# A minibinder against a Marinomonas TusA-related sulfurtransferase

The binder covers a mostly helical surface of a TusA-related sulfurtransferase from Marinomonas. Methionines, leucines, a tyrosine and a loop proline offer nonpolar contact there, alongside charged lysine, arginine and aspartate side chains. The 94-residue minibinder meets this surface with its first and fourth helices.

Target sequence: MLPIDTTEYDVFIDALEDRCPMPLLKTKMALTKMSMNGRLCIVASDEGSMKDIPRYIEMSEYIMEQSQIIDGVYMFVIRKGDV

Starting binder: QEEEEEEEELIEAAKETLIEMINIFNEKIGDDEELVKEIIKKLNKIDDNKELIKQLRKIAKLLDKKKPPEEAEELKKELIYNAKRFVDFFEEQQ

Backbone model:
């Protein structure tokens, strides 16, 4: 029961049934294919992904716009920004 | 057909992820060009699942032998952890 309006995002990834490192890899693959300034939303429940995704984005040129936990579900909103 | 294309994309995504992390690690250890070149050469050999497993194991061993400054110890551990997790994942795909 997540109040997510997927119409706000260029890509939405439902990774709730995925285990580490699949949520991270799906995020990377989607960001590679996205247009600049596009927005990706991914939801995941794997605890390893809670650390992997934010750490990867922090090391990257992508922008973490939202990071929250709702009822054991991790939600990340990532924008593919220019430099 | 589609599964083979998806596997190739996963392999490339894993390689690109590790390259990005290795470059950041190298900045923190004071630019060890020989280590980075050796790791990148091993990553460039990866064309399929079996080669990925082989090369990432070698990379994890190379990283384990490097004694970085204290500031980079956690990143070294994370690099090795991620390399091993990729190995485990791709072994399960076989």
């Amino acid at each position: 029961m997540l109040p997510i309006d997927t119409t706000e995002y260029d890509v939405f990834i439902d990774a709730l049934e995925d285990r580490c490192p699949m949520p991270l890899l799906k995020t990377k693959m989607a960001l590679t294919k996205m247009s600049m300034n596009g927005r990706l939303c991914i939801v995941a429940s794997d605890e390893g992904s809670m650390k992997d995704i934010p750490r990867y984005i922090e090391m990257s040129e992508y922008i973490m716009e939202q990071s929250q936990i709702i009822d054991g579900v991790y939600m990340f909103v990532i924008r593919k920004g220019d430099v | 057909q589609e599964e083979e294309e998806e596997e190739e994309e996963l392999i490339e995504a894993a390689k690109e992820t590790l390259i990005e992390m290795i470059n950041i690690f190298n900045e923190k250890i004071g630019d060890d060009e020989e280590l980075v070149k050796e790791i990148i050469k091993k990553l460039n050999k990866i064309d399929d699942n079996k080669e990925l497993i082989k090369q990432l194991r070698k990379i994890a061993k190379l990283l384990d032998k490097k004694k970085p400054p204290e500031e980079a110890e956690e990143l070294k551990k994370e690099l090795i952890y991620n390399a091993k997790r990729f190995v485990d994942f791709f072994e399960e795909q076989q």

All structures and outcomes here are computed, and none has been confirmed by experiment. Each mutant is built from, and compared with, the baseline, meaning the best design so far. Residues belong to the binder unless marked as the target's.

## 1. Position 89

The Phe89 to Val mutant is predicted to bind the target less avidly than the baseline. Phe89, on helix 4, rests against target Pro21 and Met22, and with valine the binder cannot be placed reliably. A short, branched side chain probably cannot cover the nonpolar patch that the ring reaches. Phe89 stays.

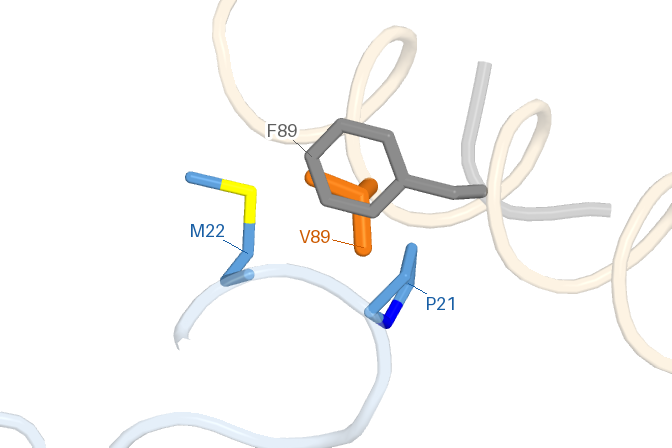
Phe89 to Val beside target Pro21 and Met22, with the old side chain in gray, the new one in orange and target residues in blue. Dashes in these pictures mark polar contacts in a single prediction; the text counts only contacts that most of the models share.

## 2. Positions 10, 75, 85 and 89

On this prediction, Leu10 to Phe, Leu75 to Phe, Arg85 to Ile and Phe89 to His together would make binding weaker. In the baseline, Leu10 meets target Met22, Leu25 and Met29, Leu75 meets target Met59, and Arg85 hydrogen-bonds to the backbone of target Cys20. The mutant's placement is uncertain. A more polar ring at position 89 may suit its nonpolar neighbors poorly, but no edit is isolated and none is kept.

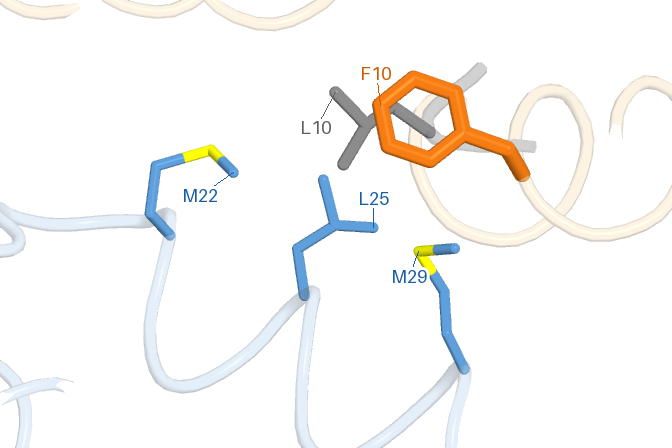
Leu10 to Phe beside target Met22, Leu25 and Met29.

## 3. Position 21

What Met21 to Lys does to predicted binding is reduce it. Met21, on helix 1, lies against target Met59, while the mutant has no dependable bound structure. Lysine is similarly long and flexible, so the likely problem is its charge, which is costly to shield from water in a nonpolar contact. The baseline stands.

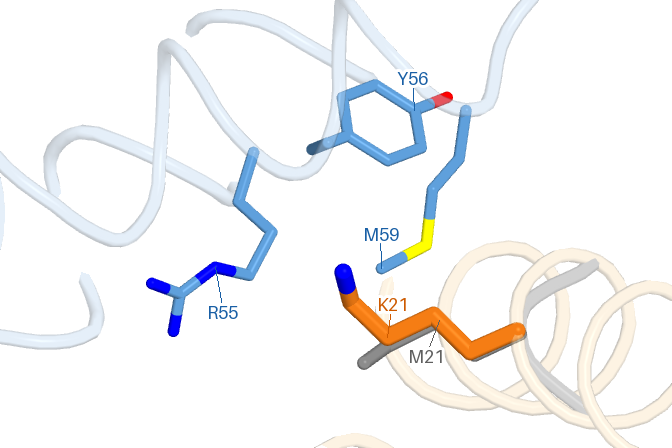
Met21 to Lys, overlaid on the earlier design's pose, with target Arg55, Tyr56 and Met59.

## 4. Position 17

Modelling Thr17 to Ile suggests far better binding to the target. Threonine, on helix 1, contacts target Tyr56, and isoleucine also reaches target Leu24 and Lys28. Replacing the hydroxyl with more hydrocarbon plausibly fills the space between the ring, the leucine and the lysine's nonpolar stem. Elsewhere, Glu16 gains a hydrogen bond to target Thr32, and Phe89 gains contact with target Leu25. This mutant becomes the baseline.

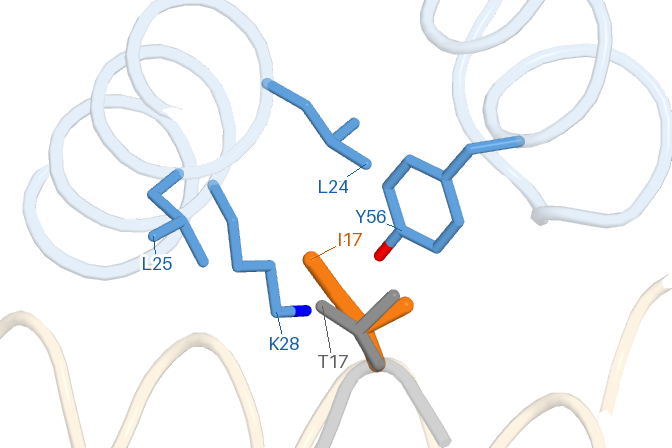
Thr17 to Ile among target Leu24, Leu25, Lys28 and Tyr56.

## 5. Positions 74, 81, 82 and 85

Consider Glu74 to Gln, Tyr81 to Arg, Asn82 to Ile and Arg85 to Asn, which together improve predicted binding. Tyr81 has no stable target contact, whereas Arg81 takes over the salt bridge to target Asp52 from Arg85. Asn85 keeps contact with target Cys20 but gives up target Pro21, and Gln74 and Ile82 only graze the target. Glu9 loses contact with target Met29, and Glu16 loses its hydrogen bond to target Thr32.

Position 81 may be a better place on helix 4 for the positive charge, although the gain belongs to the group. All four edits are carried forward.

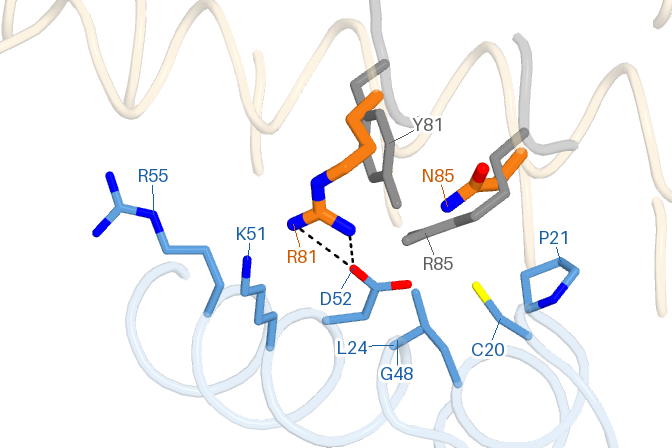
Arg85 to Asn and Tyr81 to Arg, with target residues including Cys20, Pro21, Asp52 and Arg55.

## 6. Positions 9, 10 and 78

With Glu9 to Ile, Leu10 to Phe and Glu78 to Gln included, the binder is expected to underperform the baseline. Ile9 trades a salt bridge with target Lys33 for contact with target Met29. Gln78 stays against target Arg55 without pairing with its charge, and Phe10 has the same partners as leucine. Removing both acids opposite basic residues may hurt, as may the added bulk at position 10. The edits are dropped.

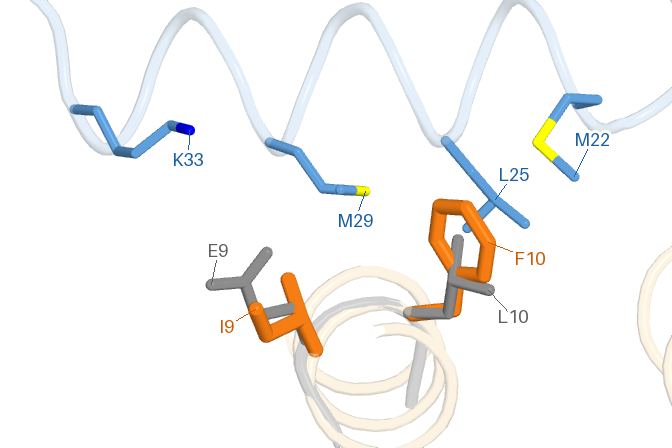
Leu10 to Phe and Glu9 to Ile near target Met22, Leu25, Met29 and Lys33.

## 7. Positions 9, 16, 20 and 86

The mutant with Glu9 to Asp, Glu16 to Arg, Glu20 to Ser and Phe86 to Leu is predicted to bind far less avidly than the baseline. Glu16 and Glu20 both pair with target Lys28, and Glu20 also hydrogen-bonds to target Tyr56. Arginine would face a like charge, and serine is short and neutral. This could explain the loss, but the mutant has no trustworthy placement and the other edits may contribute. None is retained.

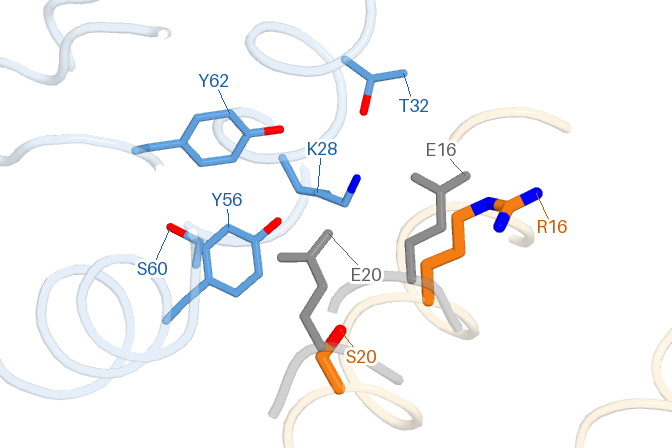
Glu20 to Ser and Glu16 to Arg, with target residues including Lys28, Thr32 and Tyr56.

## 8. Positions 10, 75, 86 and 92

On this prediction, Leu10 to His, Leu75 to Phe, Phe86 to Tyr and Glu92 to Met would make binding much weaker. His10 and the unedited Phe89 lose contact with target Leu25, and Tyr86 loses target Leu24. Met92 only brushes target Arg19, where glutamate forms a salt bridge, while Phe75 still meets target Met59. Looser packing and the missing charge pair may both contribute. The baseline is unchanged.

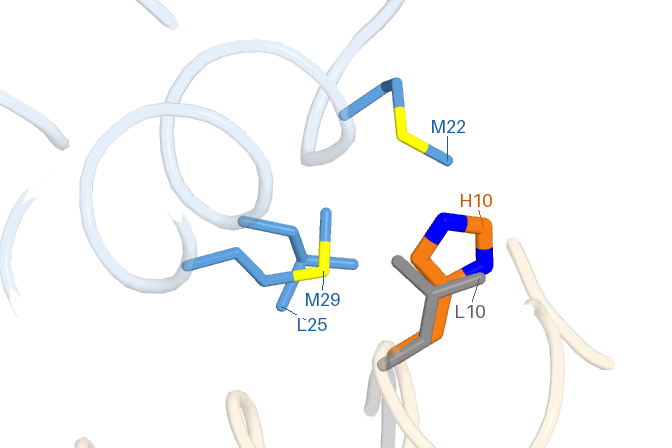
Leu10 to His beside target Met22, Leu25 and Met29.

## 9. Positions 10, 17, 21 and 75

What Leu10 to Trp, Ile17 to Asp, Met21 to Ile and Leu75 to Gln do to computed binding is reduce it sharply. All four replace nonpolar side chains that touch the target, and no reliable complex emerges. Aspartate is a natural suspect because it puts a charge where isoleucine meets target Leu24, Lys28 and Tyr56, but its share is unknown. The set is discarded.

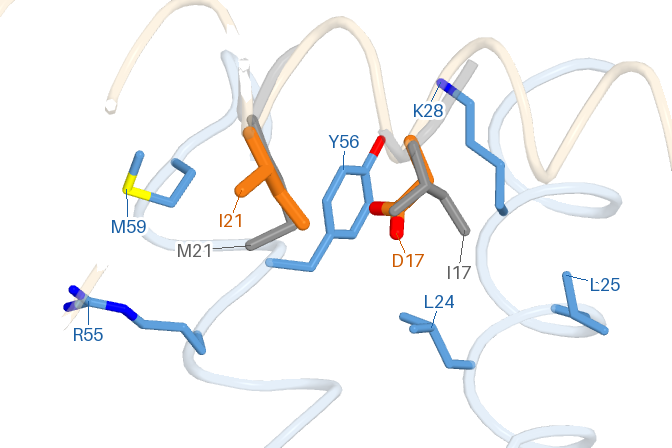
Ile17 to Asp and Met21 to Ile, overlaid on the earlier design's pose, with target residues including Leu24, Lys28, Tyr56 and Met59.

## 10. Position 75

Modelling Leu75 to Thr suggests essentially unchanged binding. The smaller, more polar threonine still touches target Met59. Glu78 loses its salt bridge to target Arg55 at no evident cost, which suggests that this pair is dispensable on its own. Leu75 stays.

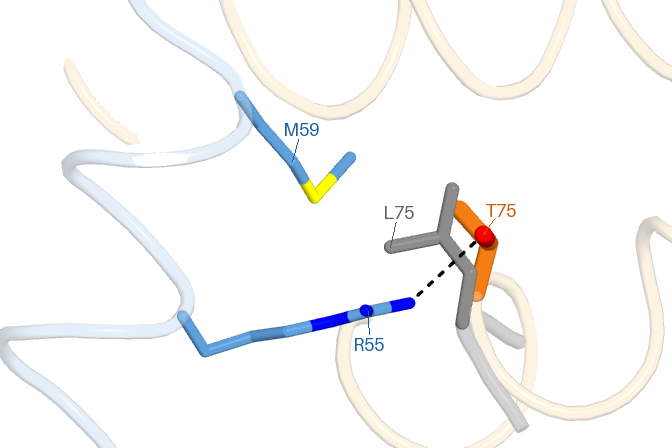
Leu75 to Thr beside target Arg55 and Met59.

## 11. Positions 10, 13 and 89

Consider Leu10 to Ala, Ala13 to Trp and Phe89 to Val, which greatly worsen predicted binding. Leu10 and Phe89 both cover target Met22 and Leu25, and both shrink here. Ala13 lies against target Lys28, where tryptophan may not fit. The mutant's bound position is too uncertain to check this, though Val89 is already unfavorable alone in mutant 1. Nothing is carried forward.

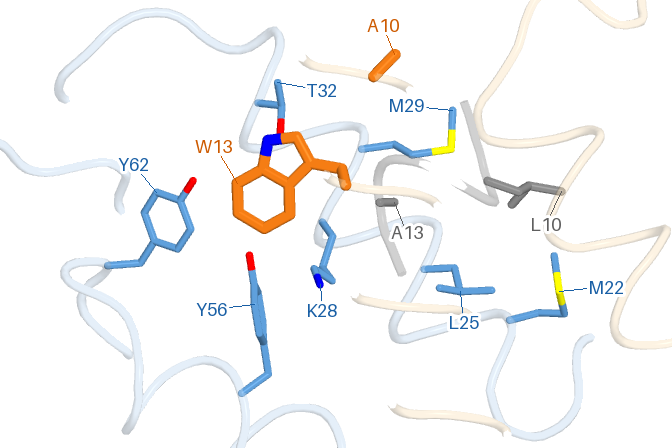
Ala13 to Trp and Leu10 to Ala, with target residues including Met22, Leu25, Lys28 and Met29.

## 12. Position 89

As long as Phe89 to Thr is included, the binder is expected to underperform the baseline. The ring covers target Pro21, Met22 and Leu25, whereas threonine only skims target Cys20, Pro21 and Met22. Asn85 also shifts from target Cys20 to target Pro21. As with valine, the side chain appears too small for this patch, and Phe89 remains.

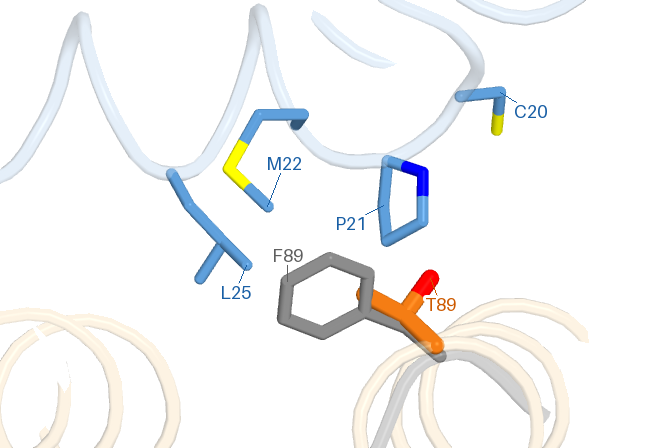
Phe89 to Thr near target Cys20, Pro21, Met22 and Leu25.

## 13. Positions 20, 75 and 79

The mutant with Glu20 to Asp, Leu75 to Val and Leu79 to Ile is predicted to bind about as well as the baseline. Asp20 preserves the salt bridge to target Lys28 and the hydrogen bond to target Tyr56, so a shorter acid seems sufficient. Val75 still meets target Met59, and position 79 has no lasting target contact either way. Glu16 exchanges its salt bridge with target Lys28 for a hydrogen bond to target Thr32. The baseline is kept.

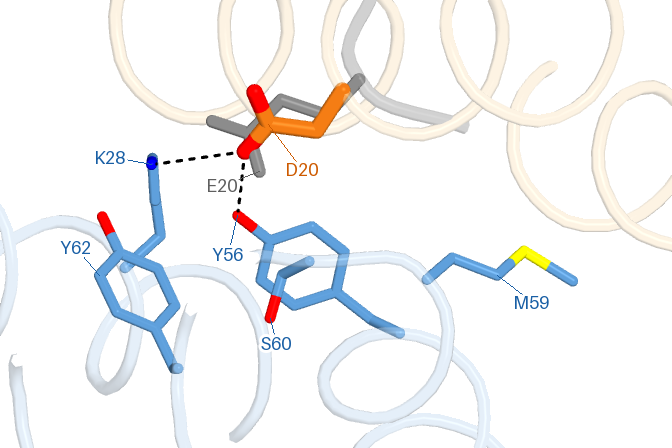
Glu20 to Asp, with target residues including Lys28 and Tyr56.

## 14. Positions 14, 16, 20 and 75

On this prediction, Ala14 to Trp, Glu16 to Leu, Glu20 to Leu and Leu75 to Phe would make binding far weaker. Leucines cannot reproduce the glutamates' salt bridges to target Lys28 or the hydrogen bond to target Tyr56. Tryptophan also adds bulk where Ala14 just reaches target Leu25. These remain possible causes only, since the mutant cannot be positioned with confidence. The edits are dropped.

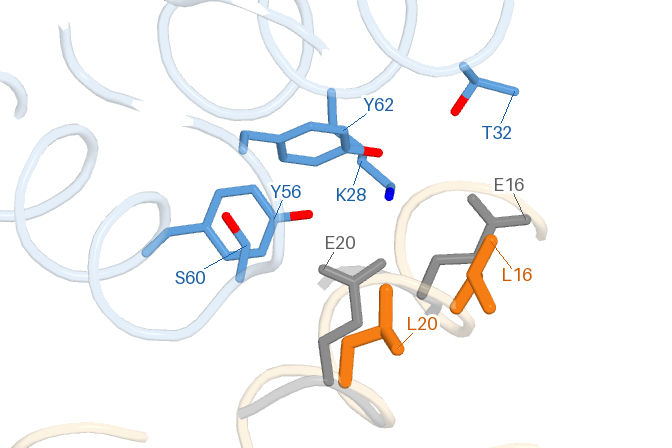
Glu20 to Leu and Glu16 to Leu, overlaid on the earlier design's pose, with target residues including Lys28, Thr32 and Tyr56.

## 15. Positions 10, 24 and 78

What Leu10 to Gln, Ile24 to Val and Glu78 to Asp do to predicted binding is improve it. Gln10 keeps contact with target Met29 but leaves target Met22 and Leu25, while Glu9 regains target Met29. Val24 still meets target Met59, and Asp78 still pairs with target Arg55. The contacts do not readily explain the gain. All three edits enter the baseline.

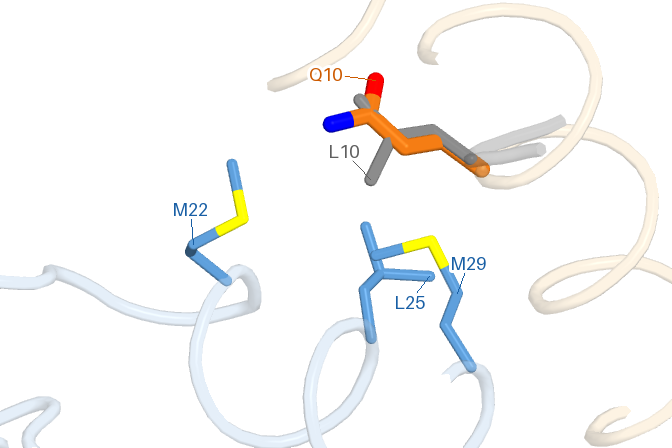
Leu10 to Gln beside target Met22, Leu25 and Met29.

## 16. Positions 1, 52 and 86

Modelling Gln1 to Ser, Leu52 to Ala and Phe86 to Gln suggests little change in binding. Positions 1 and 52, in a loop and helix 3, have no stable target contact before or after. Phe86 lies against target Pro21, Leu24 and Leu25, yet glutamine only grazes that proline. The ring thus seems less important than its contacts imply, unless the other edits compensate. The baseline stands.

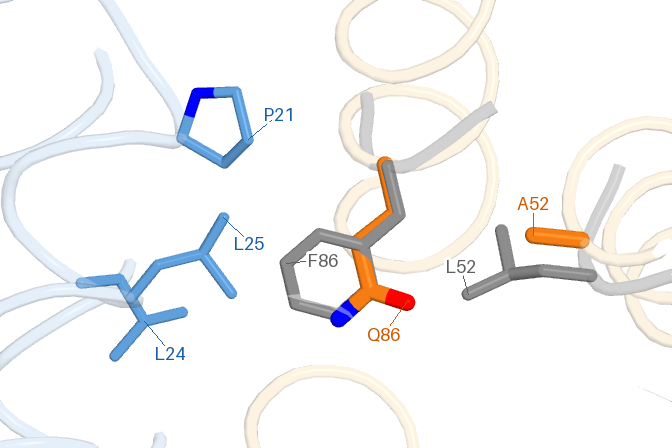
Phe86 to Gln and Leu52 to Ala, shown with target Pro21, Leu24 and Leu25.

## 17. Positions 6, 75, 78 and 86

Consider Glu6 to Ser, Leu75 to Ile, Asp78 to Asn and Phe86 to Ser, which markedly worsen computed binding. Glu6 has only a glancing contact with target Met29. Asn78 removes the charge facing target Arg55, and Ser86 leaves very little side chain opposite the target's leucines. Individually tolerable losses may add up to this large one, but no dependable structure shows how. None of the edits is kept.

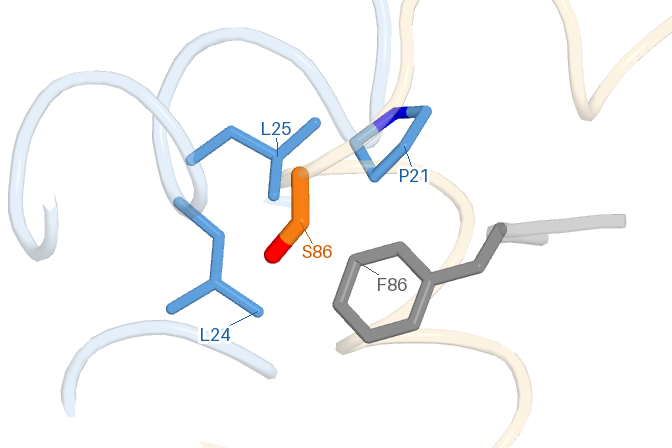
Phe86 to Ser, overlaid on the earlier design's pose, with target Pro21, Leu24 and Leu25.

## 18. Position 75

With Leu75 to Ile included, the binder is expected to track the baseline closely. Isoleucine keeps contact with target Met59 and loses contact with target Arg55. This fits a tolerant position and suggests that Ile75 alone does not account for the previous mutant's loss. Leu75 stays.

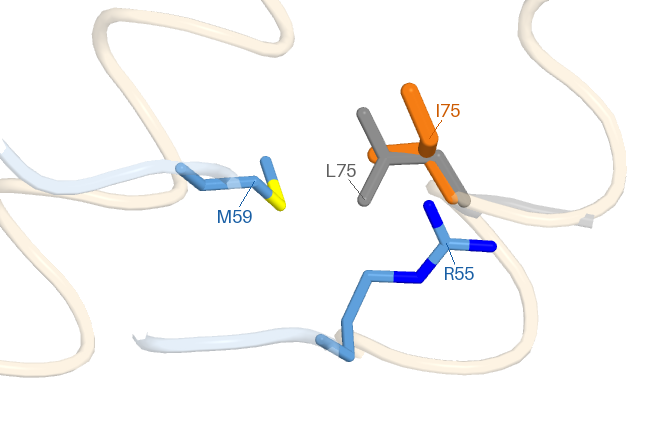
Leu75 to Ile beside target Arg55 and Met59.

## The best design and what the target wants

The best design is mutant 15, which has a confidently modelled interface and is predicted to bind far better than the starting binder. It carries Leu10 to Gln, Thr17 to Ile, Ile24 to Val, Glu74 to Gln, Glu78 to Asp, Tyr81 to Arg, Asn82 to Ile and Arg85 to Asn.

Final binder: QEEEEEEEEQIEAAKEILIEMINVFNEKIGDDEELVKEIIKKLNKIDDNKELIKQLRKIAKLLDKKKPPEEAEQLKKDLIRIAKNFVDFFEEQQ

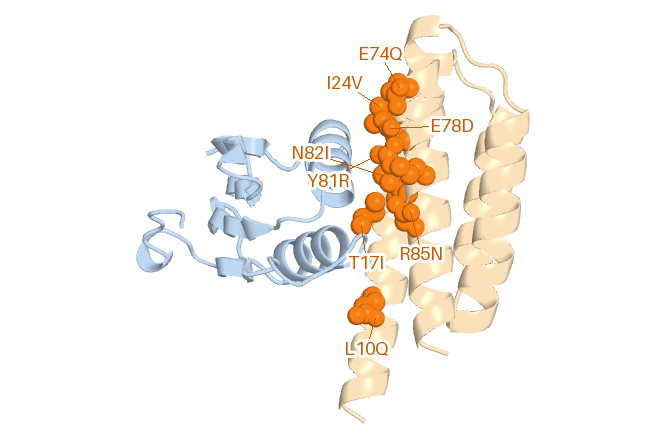
The final complex, with the target in pale blue, the binder in pale orange and side chains that differ from the start as orange spheres.

The predictions most clearly favor nonpolar side chains at three binder positions, each tested by single edits. These are isoleucine at 17 against target Leu24, Lys28 and Tyr56, methionine at 21 against target Tyr56 and Met59, and phenylalanine at 89 over target Pro21, Met22 and Leu25. They disfavor threonine at 17, lysine at 21 and small side chains at 89.

Grouped edits give less direct support to complementary charges. The favored design has acids at 16 and 20 facing target Lys28, arginine at 81 facing target Asp52, and acids at 9, 78 and 92 facing target Lys33, Arg55 and Arg19, respectively. Aspartate serves at 20 and 78. A salt bridge can sometimes go without predicted cost, but every mutant that removes several interface acids fares worse.

Position 75 accepts leucine, isoleucine, valine or threonine against target Met59, and positions 10 and 86 accept glutamine in the combinations tried. Aromatic replacements at 10, 13, 14 and 75 occur only in losing groups, so they warrant caution without being individually to blame. Overall, the predictions favor filling the nonpolar sites at 17, 21 and 89, keeping acids opposite target Lys28, and avoiding extra bulk at those neighboring positions.